# Mutating a nanobody against a Penicillium fungal N-terminal domain-containing protein

Target, a fungal N-terminal domain-containing protein from Penicillium: MSLTRPSHLTDEQHFERECEFFQETLAREARSLHLLEDRRTEAIQNIYDLIVQLEIICQLAETMASKSPMCPTVLISPPGYFLGEFQEFCRTRILPGLVRSLKCLRESNIIYRDINYTVAGQLEAAHEDLAFVLDCRE

Starting nanobody binder, numbered sequentially along the chain: QVQLQESGGGLVQAGGSLRLSCAASGNISNLVFDGWYRQAPGKEREFVAGIVRTLTIYADSVKGRFTISRDNAKNTVYLQMNSLKPEDTAVYYCAAKVLAFSNRYWGQGTQVTVSS

Predicted complex (target, then binder):
């Protein structure tokens, strides 16, 4: 058995796996942020990685939406209308929240615990927004 | 599948400038540039600058001196390095991703050497 040959995935399966990975990573970062009190650089890099991951998901959704304008919603999960709204919601609402969190960590010279609490709340809000929009996939 | 090619490195005197380029080719339809990293001899690879959409971010050691930019038509990212210091001597790598859970694609690197 070759462990280097992944199974073939449809675009929809790739999208689902990317979203699950991002959801898990975002939730984990929100939970662990206060544990990185003396590791501000590491926290900054972790949030930047979340921003990169979100952009990957948005580009995938945009590409899939452009390929499926005529597909019935029942035959595509997620449907093309959802994919267009999803990537727009992520780029206009979720992504700015992550950027704000990143700037808070970089520009702060205040007590690290207070900043970590604020940033963890922002990440939890982003996680809730993502879960909400993914629940609209029907 | 994806190839990243850095260019623009070289030897420069302290206070000088260089402009690095990273061109992406191959199966790049969903590629997202992560940005630039560098590795000095005997040290770990460290983040230098990143660009995603309109967001730019810089390591504290280069902020104000380096500028990252992107040309979407050419699938190329650039690092303008001004006011170079001997401490900036390193191999510079660009990085990109296609899938969030996959490893980063790395270029082969370009050497930047800053002399006193």
């Amino acid at each position: 058995m070759s462990l280097t040959r992944p199974s073939h995935l449809t675009d929809e399966q790739h999208f689902e796996r990317e979203c699950e990975f991002f959801q898990e990573t975002l939730a984990r970062e929100a939970r662990s942020l206060h544990l990185l009190e003396d590791r501000r650089t590491e926290a900054i890099q972790n949030i930047y990685d979340l921003i990169v991951q979100l952009e990957i998901i948005c580009q995938l959704a945009e590409t899939m939406a452009s390929k499926s304008p005529m597909c019935p919603t029942v035959l595509i999960s997620p449907p093309g209308y959802f994919l267009g709204e999803f990537q727009e919601f992520c780029r206009t609402r979720i992504l700015p929240g992550l950027v704000r969190s990143l700037k808070c960590l970089r520009e702060s010279n205040i007590i690290y615990r207070d900043i970590n609490y604020t940033v963890a709340g922002q990440l939890e809000a982003a996680h809730e927004d993502l879960a909400f929009v993914l629940d609209c996939r029907e | 599948q994806v190839q990243l090619q850095e260019s623009g490195g070289g030897l420069v005197q302290a206070g000088g400038s260089l402009r690095l380029s990273c061109a992406a080719s191959g199966n790049i339809s969903n590629l997202v540039f992560d940005g630039w990293y560098r590795q000095a001899p005997g040290k770990e690879r460290e983040f230098v600058a990143g660009i995603v959409r309109t967001l730019t971010i810089y390591a504290d050691s280069v902020k104000g001196r380096f500028t990252i930019s992107r040309d979407n038509a050419k699938n190329t990212v650039y690092l303008q390095m001004n006011s170079l210091k001997p401490e900036d001597t390193a191999v510079y790598y660009c990085a990109a991703k296609v899938l969030a859970f996959s490893n980063r694609y790395w270029g082969q690197g370009t050497q930047v050497t800053v002399s006193s």

All structures and binding effects here come from computation, and none was measured.

## Step 1

Does Ile51→Trp/Ala100→Met/Phe101→Gln weaken or strengthen the binder's grip? In CDR2, Ile51 makes a backbone hydrogen bond to target Tyr48. In CDR3, Ala100 makes one to target Glu18 and touches target Phe21 and Gln53, while Phe101 lies against target Arg17, Glu18 and Phe21.

Prediction: It weakens the grip greatly, leaving no reliable placement on the target. Added bulk or the lost aromatic ring could be responsible.

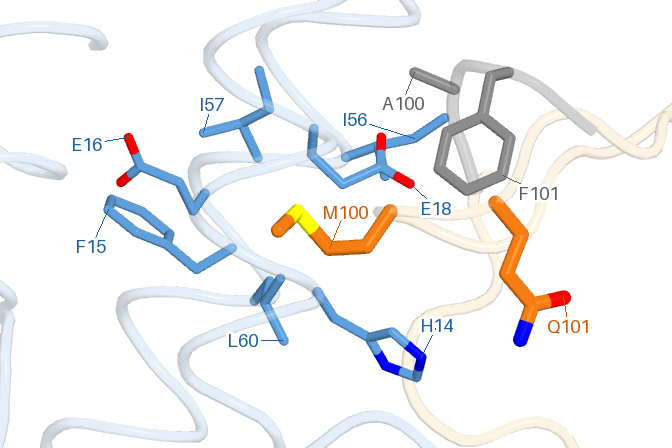
Ala100→Met/Phe101→Gln overlaid on the earlier pose near target His14, Glu18 and Ile56, with old side chains gray, new ones orange and target residues blue. Throughout, dashed lines are the polar contacts of just the one model drawn; some don't hold up in repeat predictions, and the text doesn't count them.

## Step 2

Relative to the starting design, would Val32→Ala/Leu99→Ala/Phe101→Tyr raise or lower binding? In CDR1, Val32 rests against target Glu55, Ile56 and Gln59. Leu99 touches target Glu18, as does Phe101.

Prediction: Neither; binding likely stays about the same, and the start is kept. Ala32 retains only target Ile56, and Ala99 grazes target His14, Glu18 and Ile56. Tyr101 keeps the old ring's contacts and adds a hydrogen bond to target His14, so gains may offset losses.

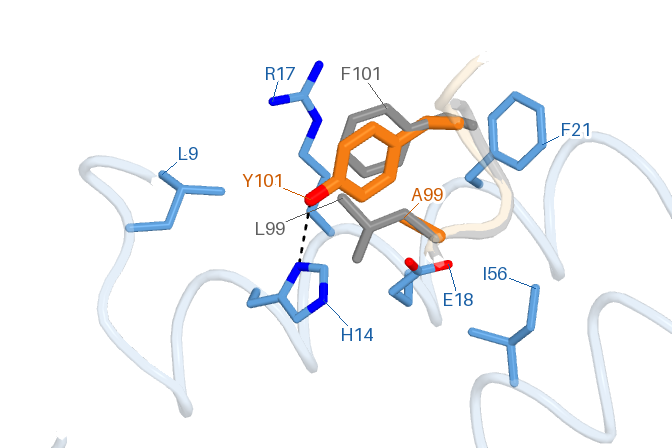
Phe101→Tyr and Leu99→Ala beside target His14, Arg17, Glu18 and Phe21.

## Step 3

What does Gly50→Phe/Ile51→Met/Ala100→Leu do to the strength of the complex? Gly50 brushes target Tyr48, Ile51 bonds to that tyrosine through its backbone, and Ala100 sits against target Glu18, Phe21 and Gln53.

Prediction: It weakens the complex severely, and no convincing pose emerges. Positions 50 and 100 both grow considerably, so crowding is plausible.

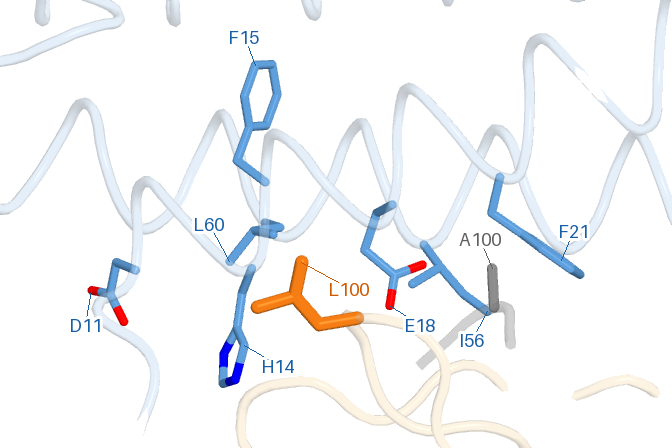
Ala100→Leu overlaid on the earlier pose near target Glu18, Phe21 and Ile56.

## Step 4

Does Val32→Ala alone affect how the binder binds? The valine's branched side chain meets Glu55, Ile56 and Gln59 on a target helix.

Prediction: It seems to: binding weakens sharply, with no dependable pose. Lost packing may contribute, but the same mutation was tolerated in step 2, so its effect appears to depend on the surrounding sequence.

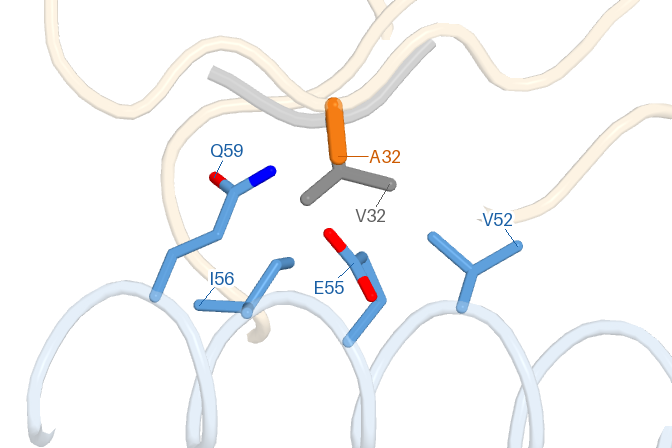
Val32→Ala beside target Val52, Glu55, Ile56 and Gln59.

## Step 5

Is Leu31→Ile/Val32→Ala/Ala100→Arg affinity-enhancing, affinity-reducing or neutral? Leu31 skims target Gln59, Val32 contacts target Glu55, Ile56 and Gln59, and Ala100 makes its backbone bond to target Glu18.

Prediction: Strongly affinity-reducing, with the binder's position unresolved. Arginine might pair with target Glu18, yet it needs far more room than alanine. Val32→Ala already does this badly alone, so the arginine cannot be singled out.

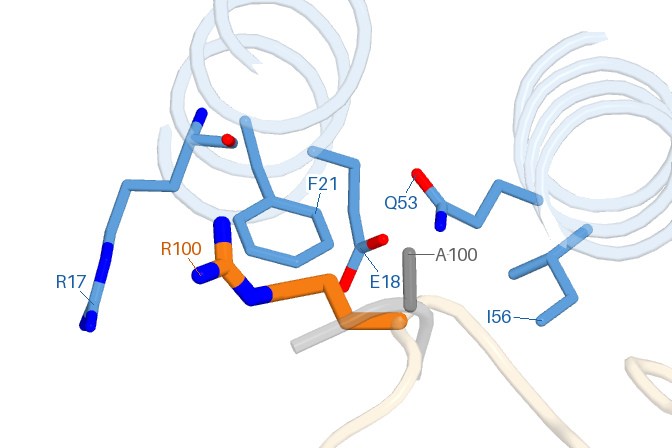
Ala100→Arg overlaid on the earlier pose near target Arg17, Glu18 and Phe21.

## Step 6

Does Asp34→Ala/Leu55→Ala/Ala100→Glu loosen or tighten the grip? Asp34 makes a backbone hydrogen bond to target Tyr48 and lies near the similarly charged target Asp49. Leu55 nestles against target Ile51 and Val99, and Ala100 bonds to target Glu18.

Prediction: It loosens the grip greatly, and no trustworthy pose remains. One charge repulsion is removed, but Glu100 may create another with target Glu18, while Ala55 gives up hydrophobic surface.

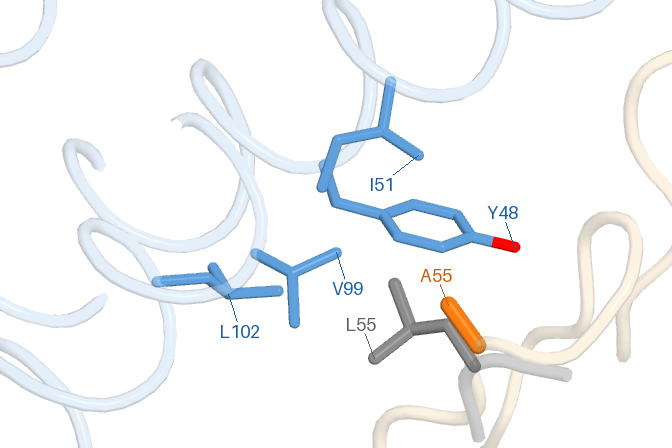
Leu55→Ala overlaid on the earlier pose near target Tyr48, Ile51, Val99 and Leu102.

## Step 7

Would Val98→Asp be expected to raise or lower binding? This CDR3 valine makes only glancing contact with target Ile56.

Prediction: Lower it, most likely by a lot, with no clear docking position. So slight a contact does not explain the loss. Replacing a hydrophobic side chain with a charged one may disturb the loop itself.

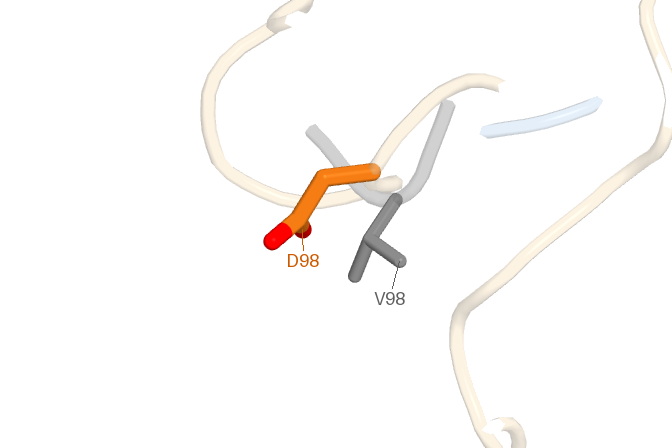
Val98→Asp overlaid on the earlier pose, with no target residue close enough to be drawn.

## Step 8

What does Asp34→Glu/Val52→Ile/Ile57→Val do to the complex? Asp34 lies by target Tyr48 and Asp49. Binder Val52 fits among target Tyr48, Ile51, Val52 and Glu55, and Ile57 meets target Tyr48, Leu102 and Arg106.

Prediction: It weakens the complex greatly, leaving the pose uncertain. Each mutation adds or removes just one carbon, which suggests that shape matters even when the chemistry is preserved.

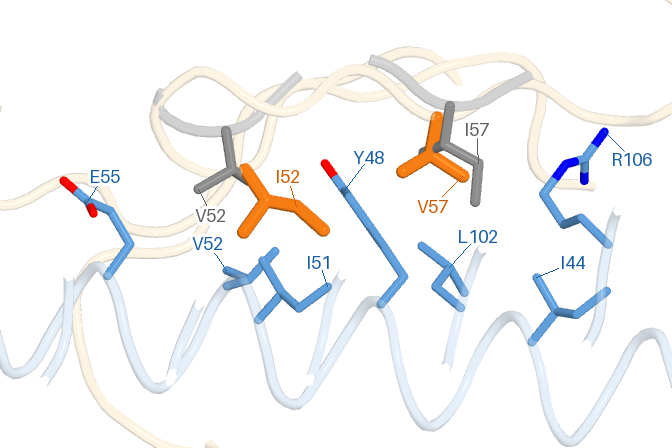
Val52→Ile and Ile57→Val overlaid on the earlier pose near target Tyr48, Ile51, Val52 and Leu102.

## Step 9

Does Val32→Ala/Ser102→Gly/Asn103→Arg affect binding? Val32 touches target Glu55, Ile56 and Gln59, while Ser102 and Asn103 in CDR3 have no lasting target contact.

Prediction: It seems to: binding improves, and this becomes the best design so far. Ala32 keeps only target Ile56, and neither Gly102 nor Arg103 makes steady contact. Nearby, Ala100 trades target Phe21 for target Ile56 and Ile57, and Phe101 trades target Arg17 for target Phe22. Asp34's proximity to target Asp49 also disappears.

Because Val32→Ala alone did poorly, one or both CDR3 mutations evidently matter, perhaps by letting the loop settle differently.

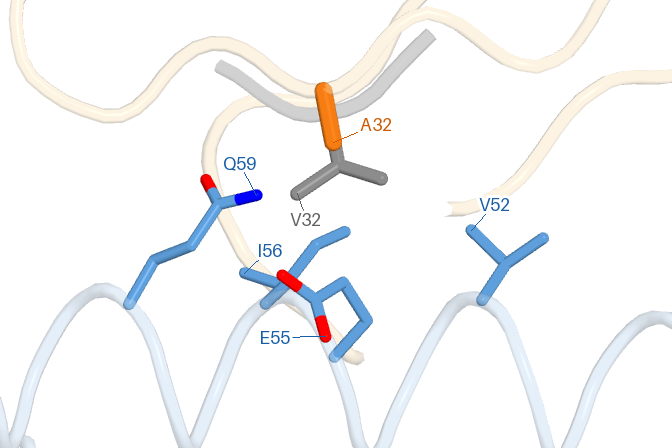
Val32→Ala with target Val52, Glu55, Ile56 and Gln59.

## Step 10

How should Asn30→Tyr/Leu55→Tyr/Ala100→Thr be classified for affinity? Asn30 hydrogen-bonds to target Thr63, and Leu55 touches target Tyr48, Ile51 and Val99. Ala100 bonds to target Glu18 and now sits against target Gln53, Ile56 and Ile57.

Prediction: Strongly affinity-reducing against the step 9 design, with no credible pose. All three side chains grow, and any of them might overfill its site.

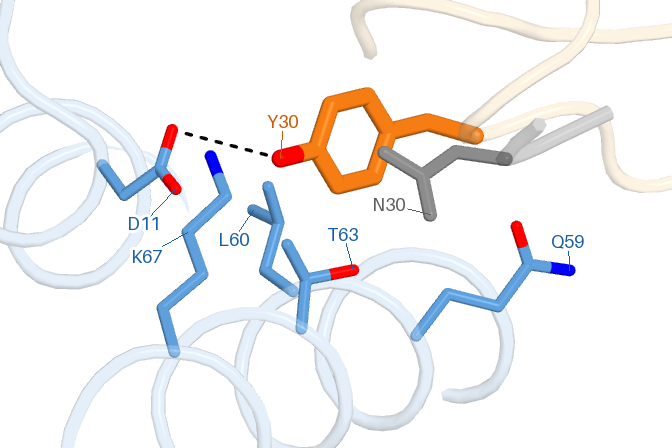
Asn30→Tyr near target Gln59, Leu60, Thr63 and Lys67.

## Step 11

Does Tyr58→Glu/Ala100→Thr/Arg104→Glu weaken or strengthen the grip? Tyr58 lightly touches target Arg106, Ala100 lies against target Glu18, Gln53, Ile56 and Ile57, and Arg104 forms a salt bridge with target Asp49.

Prediction: It weakens the grip greatly, and the binder finds no settled position. Reversing the charge at 104 would turn attraction into repulsion, a plausible cause, though Thr100 also appeared in step 10's decline.

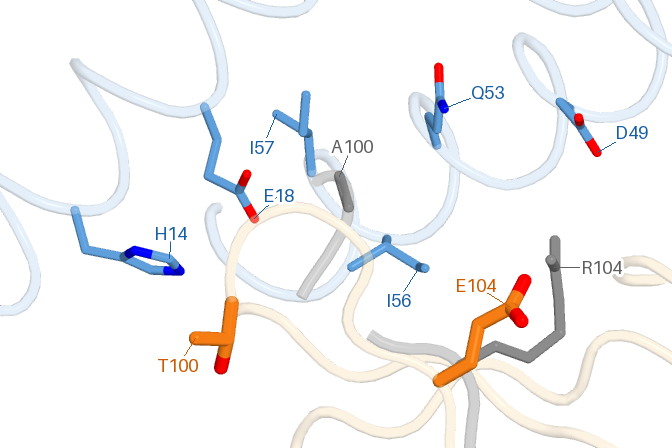
Ala100→Thr and Arg104→Glu overlaid on the earlier pose near target Glu18, Asp49, Gln53 and Ile56.

## Step 12

Relative to the best design so far, would Asp34→Leu/Val52→Ile/Lys97→Met raise or lower binding? Asp34 makes its backbone bond to target Tyr48, binder Val52 touches target Tyr48, Ile51, Val52 and Glu55, and Lys97 leans on target Ile56.

Prediction: Lower it, most likely by a wide margin, with no reliable pose. Extra hydrophobicity evidently is not enough. As in step 8, Ile52 may be too large, but it is never tested alone.

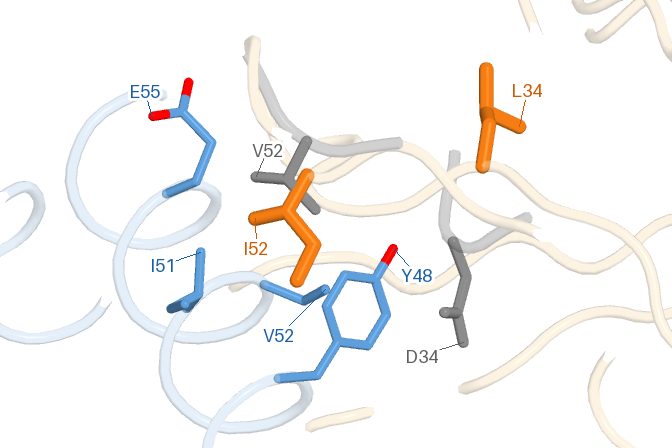
Val52→Ile and Asp34→Leu overlaid on the earlier pose near target Tyr48, Ile51, Val52 and Glu55.

## Step 13

What does Lys97→Thr do to the strength of the complex? The lysine, at the start of CDR3, lies against target Ile56.

Prediction: It weakens the complex severely, leaving no convincing arrangement. With the neighboring binder residues unchanged, the shorter, uncharged threonine may be unable to replace lysine's packing or its support for the loop.

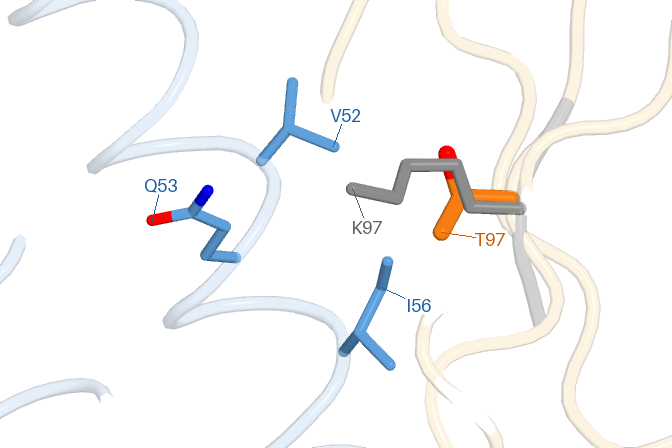
Lys97→Thr overlaid on the earlier pose near target Val52, Gln53 and Ile56.

## Step 14

Does Leu99→Ala affect how the binder binds? In the best design so far, this leucine presses against target His14.

Prediction: It seems to: binding improves, and the mutation is carried forward. Ala99 only brushes target His14, Glu18 and Ile56, while Phe101 gains contact with target Glu18. The smaller side chain may let the loop seat more comfortably. Its neutral showing in step 2 came with other mutations and a different CDR3.

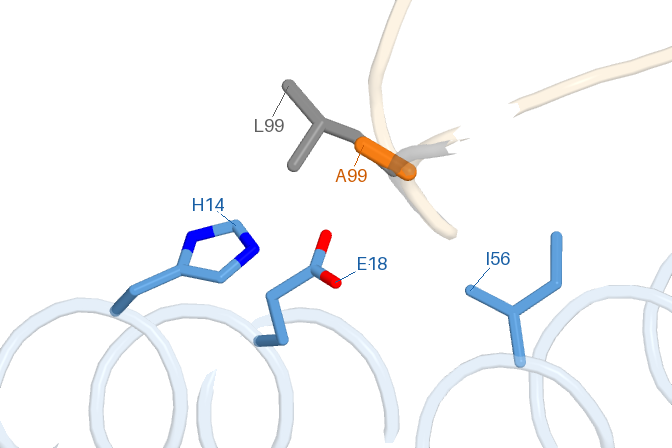
Leu99→Ala beside target His14, Glu18 and Ile56.

## Step 15

Is Phe33→Ala/Asp34→Met/Lys97→Thr affinity-enhancing, affinity-reducing or neutral? Phe33 grazes target Tyr48. Asp34 bonds to that tyrosine through its backbone and is again near target Asp49, while Lys97 touches target Ile56.

Prediction: Affinity-enhancing, making this the best design so far. Ala33 meets target Val52, Thr97 touches target Val52 and Ile56, and Met34 just reaches target Tyr48. Binder Leu31 gains a backbone bond to target Gln59, Ala32 meets target Glu55, and Lys63 meets target Arg106. Binder Ile51 and Val52 lose their hold on target Tyr48, and the two Val52 residues part.

Smaller side chains and the removal of a repelling charge may let the binder reseat along the helix. Lys97→Thr did poorly in step 13, so its value appears to depend on its partners.

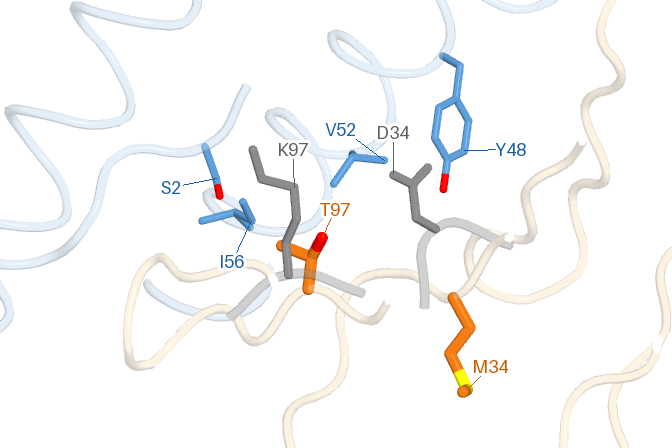
Lys97→Thr and Asp34→Met near target Tyr48, Val52 and Ile56.

## Step 16

Does Asn30→Leu/Arg53→His/Gly102→Thr loosen or tighten the grip? Asn30 now only skims target Gln59. Arg53 forms a salt bridge with target Glu55, although the positive target Arg91 is close. Gly102 shares a backbone-to-backbone hydrogen bond with target Thr4.

Prediction: It loosens the grip greatly, with no dependable pose. Histidine is short and mostly uncharged, a poor substitute in a salt bridge, and threonine may not allow glycine's backbone shape.

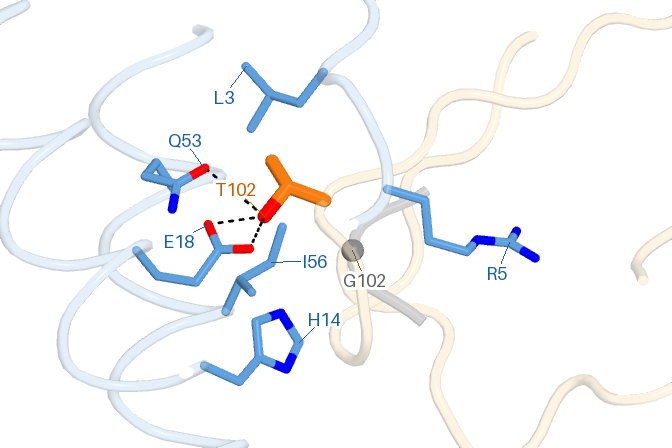
Gly102→Thr near target Leu3, Arg5, His14 and Glu18.

## Step 17

Would Arg53→Tyr be expected to raise or lower binding? The arginine lies along target Glu55 and pairs with its charge, with target Arg91 nearby.

Prediction: Lower it, most likely a great deal, leaving the binder's placement unclear. This single mutation suggests that the pairing with target Glu55 is worth more than relief from repulsion by target Arg91.

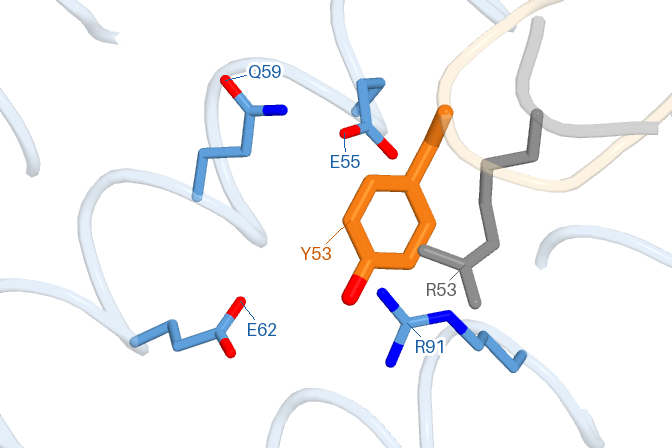
Arg53→Tyr near target Glu55, Gln59, Glu62 and Arg91.

## Step 18

What does Ile51→Val/Arg103→Leu/Arg104→Trp do to the complex? Ile51 has slight contact with target Tyr48, Arg103 brushes target Ser2 and Leu3, and Arg104 holds the salt bridge to target Asp49.

Prediction: It weakens the complex greatly, and no credible pose is found. Losing that bridge would fit step 11, although neither step isolates it.

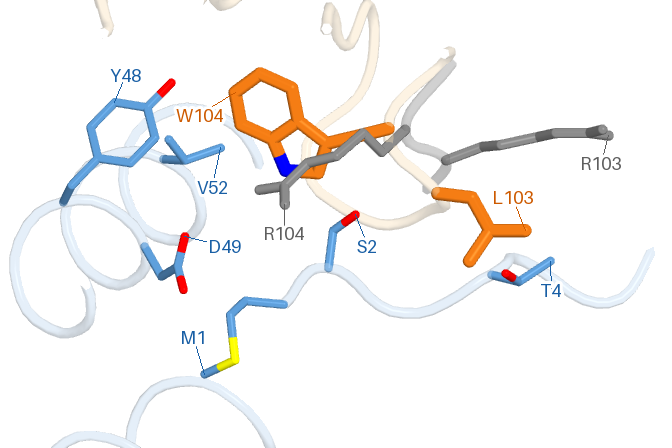
Arg104→Trp and Arg103→Leu overlaid on the earlier pose near target Ser2, Thr4, Tyr48 and Asp49.

## What does this target want from a binder?

The overall best is the step 15 design, carrying Val32→Ala/Phe33→Ala/Asp34→Met/Lys97→Thr/Leu99→Ala/Ser102→Gly/Asn103→Arg. It is predicted to bind far better than the start, with moderate confidence in its modelled interface.

Final sequence: QVQLQESGGGLVQAGGSLRLSCAASGNISNLAAMGWYRQAPGKEREFVAGIVRTLTIYADSVKGRFTISRDNAKNTVYLQMNSLKPEDTAVYYCAATVAAFGRRYWGQGTQVTVSS

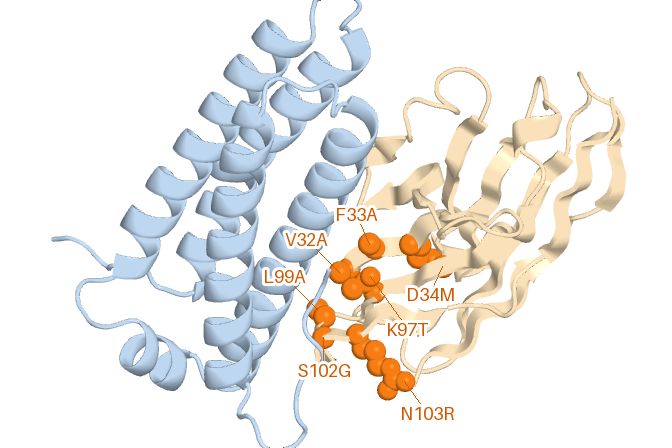
The whole final complex, with the target pale blue, the binder pale orange and side chains that differ from the start as orange spheres.

The predictions favor compact side chains against the target helix bearing Val52, Glu55 and Ile56, supplied together by binder Ala32, Ala33 and Thr97. They retain hydrophobic binder Phe47, Val52, Leu55 and Ile57 over target Tyr48, Ile51, Val99 and Leu102, and prefer a neutral Met34 in this combination.

In CDR3, they favor small residues at 99, 100 and 102. The final model has the backbone of Ala99 bonding to target His14, and that of Ala100, Phe101 and Gly102 bonding to target Arg5 and Thr4. Salt bridges join binder Arg53 to target Glu55, binder Arg104 to target Asp49, and binder Asp60 to target Arg40.

The predictions argue against tyrosine in place of Arg53 or aspartate in place of Val98. Enlarging Ala100 or binder Val52, or replacing Arg104, always accompanied large predicted losses, though only in combinations. They also discourage introducing Ala32 or Thr97 alone, since each features in an improvement only alongside other mutations.